Student: A methionine sits on a strand of our target, a DUF6382 domain-containing protein from Bacillota, with a 77-residue minibinder lying against it.

The target sequence is: MFDKVIVKFKEEQLSYEEKIDVLTDGVCKGILPISIMKKGSEITGFYSTAGYKRIAECKRLEADKVLTVVEKTISAMEECNQYLIFPEEFVLDINTVYIKENFENIKFTYVPDRNRIKAEKKLSCFIRDLKSLTTDNGRLYLEMLGQMADTENLSITKMKAFVFQLKREVNLCEIH

The starting binder is: SSRRKVAEIRLSKMSKKEIREFVEYLAKEKGEVIEKVIVYSPNHYVYEGKRFDFELVKEGGHTYIIIYEKEEALRRR

How do they meet?

Tutor: The binder's first strand pairs with the strand carrying that methionine, target M37, while its first helix covers target F2 and F46. All these complexes are computed models, so every binding outcome is a prediction rather than a measurement.

Student: We begin with binder E8, on the first strand, whose backbone hydrogen-bonds to that of target K38. Would you label E8→L a predicted gain, loss or neutral?

Tutor: A loss, so the starting design remains the current lead. The backbone bond survives, and the contacts don't explain the drop.

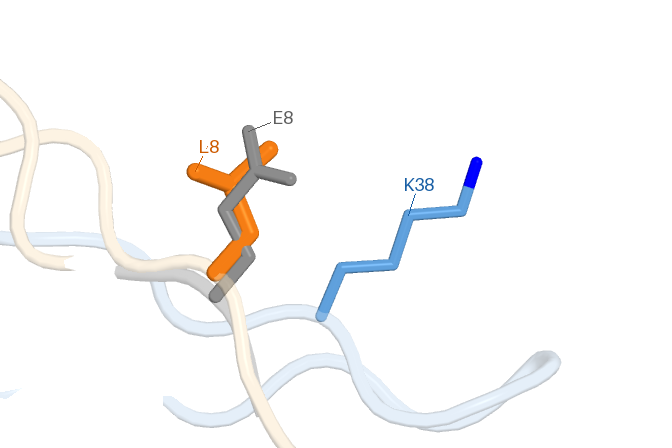
E8→L is shown beside target K38, with the old side chain gray, the new one orange and target residues blue. Dashes in these pictures mark polar contacts in a single prediction; the text follows the consensus of the predictions, so the two can differ.

Student: Binder R4, on the same strand, has no lasting target contact. Hypothetically, would R4→Q make binding worse or better?

Tutor: Neither, by prediction. Glutamine doesn't engage the target either, and the substitution isn't kept.

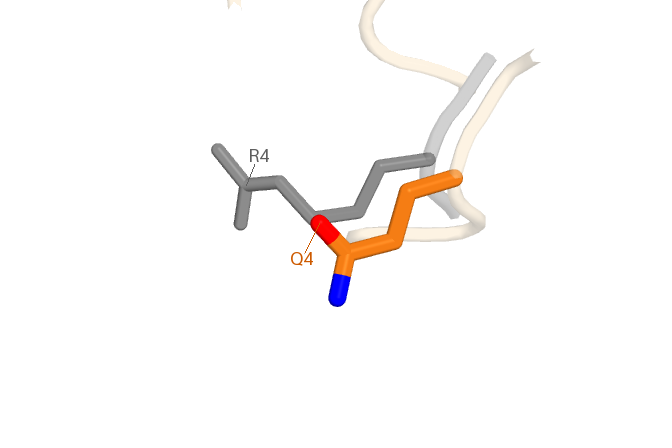
R4→Q is shown, with no target residue near enough to draw.

Student: Binder I9 rests against target M37, and loop residue L11 grazes target T24, I34 and S35. What does I9→L/L11→Q do to the strength of the complex?

Tutor: It is predicted to weaken it greatly, and is dropped. The binder can't be placed reliably. Altered strand packing or a newly polar loop could be responsible, but the two aren't separated.

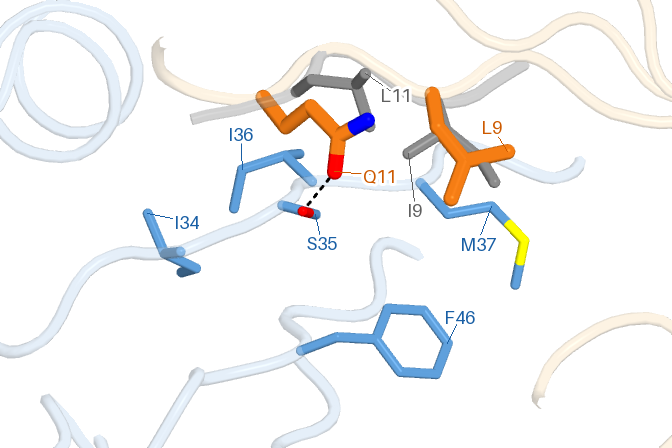
I9→L/L11→Q is shown with target I34, S35, I36, M37 and F46.

Student: In the binder's loop, K13 shares a backbone hydrogen bond with target T24. True or false: K13→P would favor binding.

Tutor: True in the models, and it becomes the current lead. Proline lies against target D25, and the T24 bond is gone. Its ring restricts the backbone, which may hold the loop in a suitable shape.

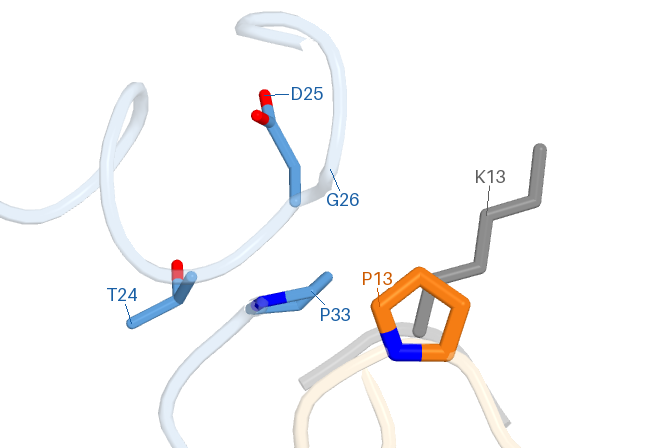
K13→P is shown with target T24, D25, G26 and P33.

Student: Binder R10 forms a salt bridge with target D21, hydrogen-bonds to T24 and pairs backbones with I36. On the binder's helix, E29 has no steady partner. Tell me whether R10→Y/E29→D binds better or worse.

Tutor: Neither; predicted binding is about equal, so the current lead stands. Y10 keeps the backbone pairing and leans on target K38, while D29 bridges to target K4. Binder L26 meets target F46, and binder Y25 leaves K4. The new contacts may offset those lost.

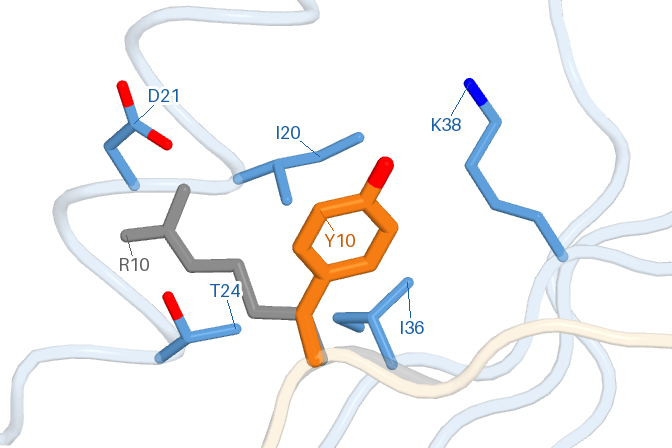
R10→Y is shown with target I20, D21, T24, I36 and K38.

Student: F22, on the binder's helix, nestles against target F2 and F46. Does F22→L undermine what the current lead does well?

Tutor: Yes, predicted binding falls, so F22 stays. Leucine still touches both rings, and contacts appear elsewhere, but a broad aromatic face probably fits this patch better.

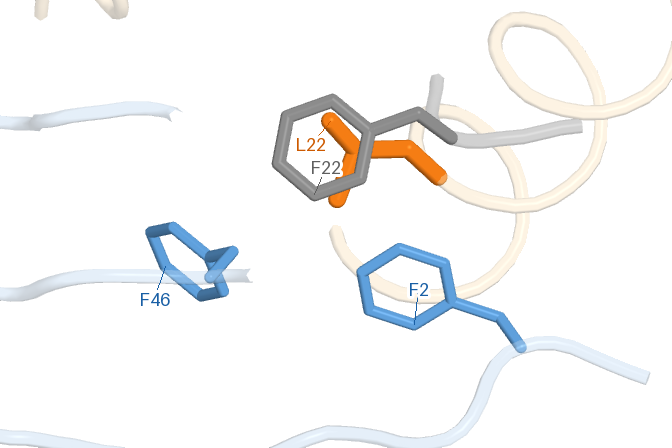
F22→L is shown with target F2 and F46.

Student: Back to binder E29, which lacks a steady contact. Is E29→R a gain, loss or neutral?

Tutor: A large predicted loss, and it is discarded. No dependable bound arrangement emerges. Since aspartate here reaches target K4, arginine may be repelled by that lysine.

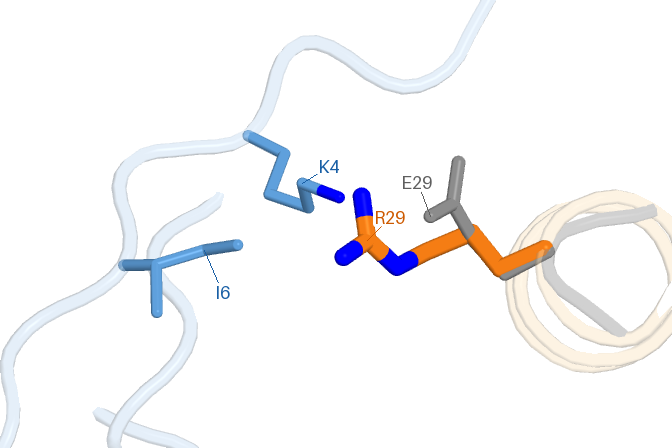
E29→R is laid onto the earlier design's pose, with target K4 and I6.

Student: Binder E8 pairs with target K38, and binder R10 engages target D21, T24 and I36. Would E8→M/R10→K make binding worse or better?

Tutor: Worse, the models suggest, so neither is kept. M8 loses the backbone bond. K10 retains the D21 bridge and I36 pairing but merely rests against T24. Poorer hydrogen bonding is a plausible cause, though neither substitution can be blamed alone.

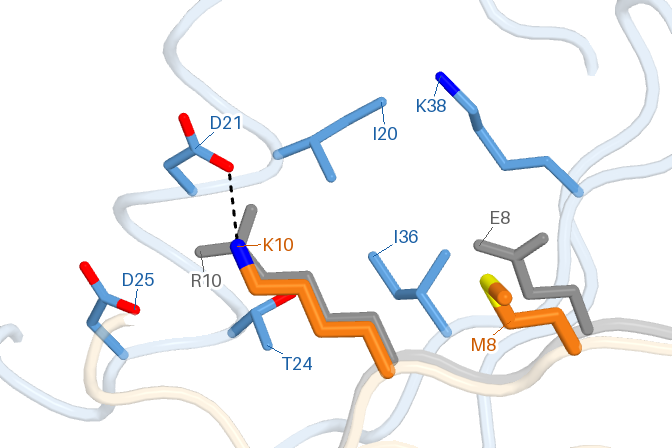
E8→M/R10→K is shown with target D21, T24, I36 and K38.

Student: Binder I9 touches target M37, while H62, on the binder's fifth strand, has no regular partner. What does I9→V/H62→R do to the complex?

Tutor: It strengthens it in prediction, and both enter the current lead. Valine preserves the M37 contact, and R62 forms salt bridges with target D21 and D25. A long, positive side chain should suit those helix aspartates, although valine may contribute too.

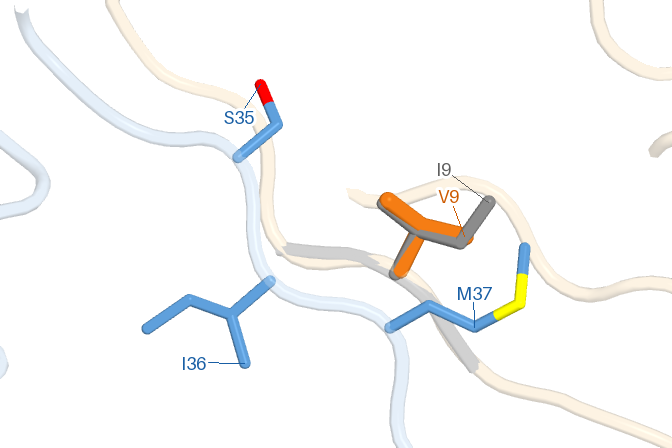
I9→V is shown with target S35, I36 and M37.

Student: Binder P13 now sits against target D25, and R62 bridges to both aspartates. True or false: P13→D/R62→P would favor binding.

Tutor: False; it is expected to disfavor binding, and the current lead holds. The bridges from position 62 vanish, and D13 only skims target T24 and D25. Removing positive charge and adding negative charge probably suits this acidic patch poorly.

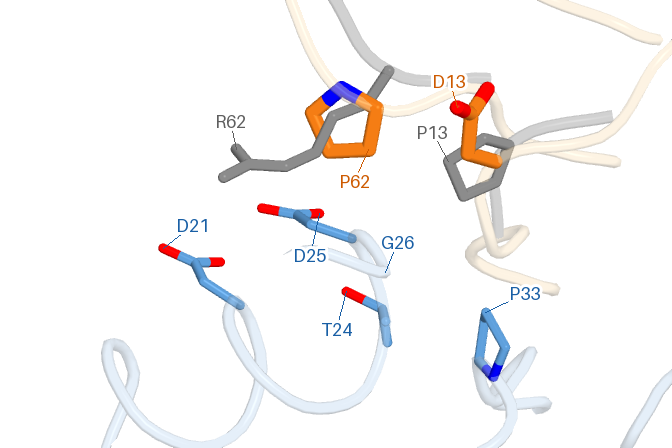
P13→D/R62→P is shown with target D21, T24, D25, G26 and P33.

Student: On the binder's helix, K16 makes no sustained contact and K30 lies near target K39. Does K16→D/K30→E leave binding better or worse?

Tutor: Better, as modeled, and both are carried forward. E30 forms a salt bridge with K39, while D16 stays unengaged. Turning repulsion into attraction is the likely reason, though this round doesn't isolate it.

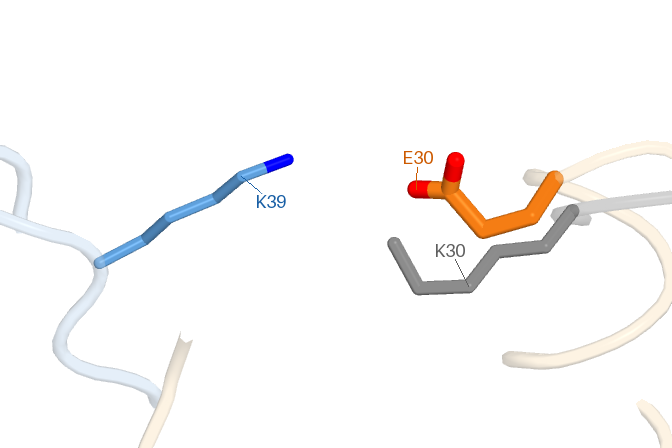
K30→E is shown with target K39.

Student: Binder E8 still pairs with target K38, and binder loop residue K50 has no stable contact. Does E8→L/K50→R undermine the current lead?

Tutor: No, it is predicted to keep pace, though it isn't adopted. The backbone bond persists and R50 finds no partner. The contacts don't reveal why leucine is tolerated here but costly earlier.

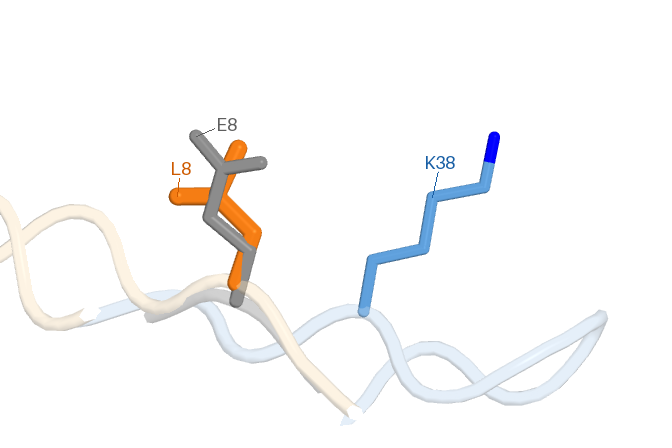
E8→L is shown with target K38.

Student: S12, in the binder's loop, touches target P33 and I34 and hydrogen-bonds to S35 through backbone and side chain. Binder I65, on the fifth strand, is unengaged. How would you label S12→R/I65→V?

Tutor: Neutral in prediction, so nothing is kept. R12 loses the side-chain bond to S35 but bridges to target D3, possibly an even trade. V65 remains unengaged.

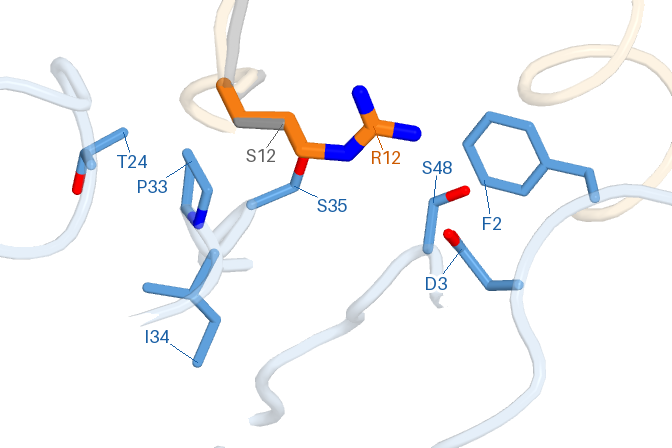
S12→R is shown with target D3, P33, I34 and S35.

Student: On the binder's first strand, A7 touches target M37 and K39, while R10 engages target D21, D25, T24 and I36. Hypothetically, is A7→D/R10→A worse or better?

Tutor: Far worse for computed binding, and it is set aside. D7 bridges to K39, but A10 keeps only the backbone pairing, and binder E8 loses its bond to target K38. The new bridge apparently can't repay those losses.

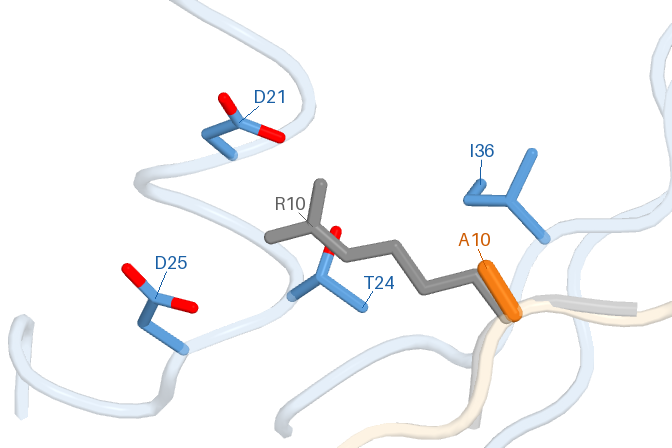
R10→A is shown with target D21, T24, D25 and I36.

Student: What does S12→R alone do to the complex, given serine's contacts with target P33, I34 and S35?

Tutor: Nothing notable is predicted, so serine stays. Arginine keeps the packing and backbone bond, without the D3 bridge this time, and binder A7 slips off target M37. Serine's hydroxyl therefore seems dispensable.

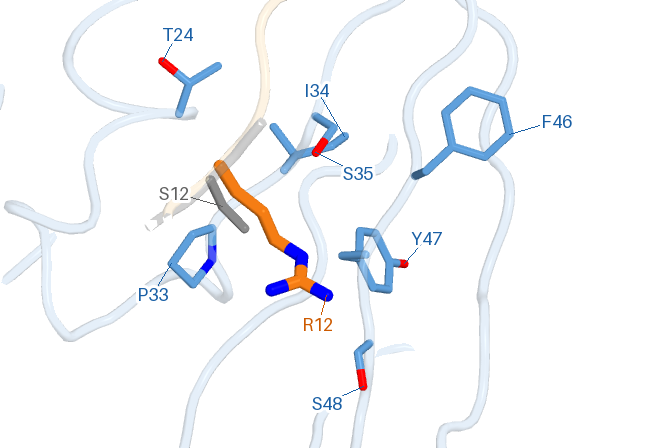
S12→R is shown with target T24, P33, I34 and S35.

Student: Binder V9 lies against target M37. True or false: V9→Q would favor binding.

Tutor: False; predicted binding falls sharply, and valine stays. Glutamine touches target I36 and M37, but its polar amide probably gives up water without finding good partners in this nonpolar spot.

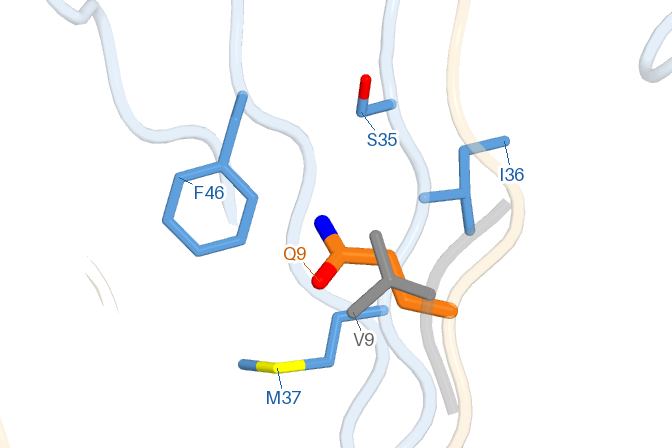
V9→Q is shown with target S35, I36, M37 and F46.

Student: Which design comes out best overall?

Tutor: The one carrying I9→V/K13→P/K16→D/K30→E/H62→R. It is predicted to bind far better than the start, with a confidently modeled interface.

Its sequence is: SSRRKVAEVRLSPMSDKEIREFVEYLAKEEGEVIEKVIVYSPNHYVYEGKRFDFELVKEGGRTYIIIYEKEEALRRR

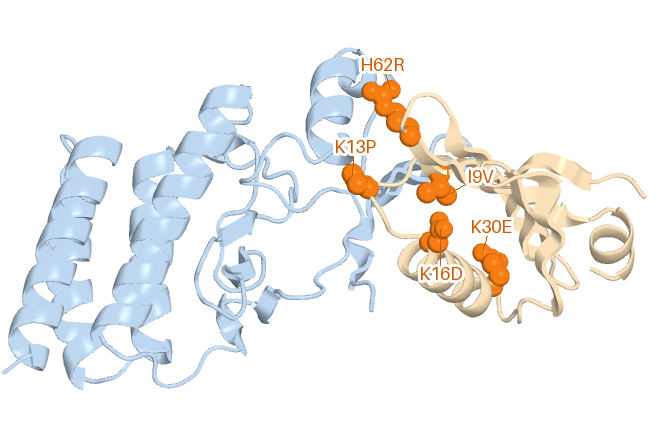
The whole final complex is shown, target pale blue and binder pale orange, with side chains that differ from the start as orange spheres.

Student: So what does this target want from a binder?

Tutor: The predictions favor a strand paired with target I36 and K38, with a branched, nonpolar residue at binder position 9 against target M37. They favor proline at loop position 13 and an aromatic ring at position 22 against target F2 and F46. Charges are best complementary: binder R10 and R62 toward target D21 and D25, and binder E30 toward target K39, though that evidence comes from combined substitutions. Binder position 12 accepts serine or arginine.

They disfavor a polar side chain at binder position 9, positive charge at 29 or 30 near the target's lysines, and combinations that strip away the arginines' contacts without adequate replacements.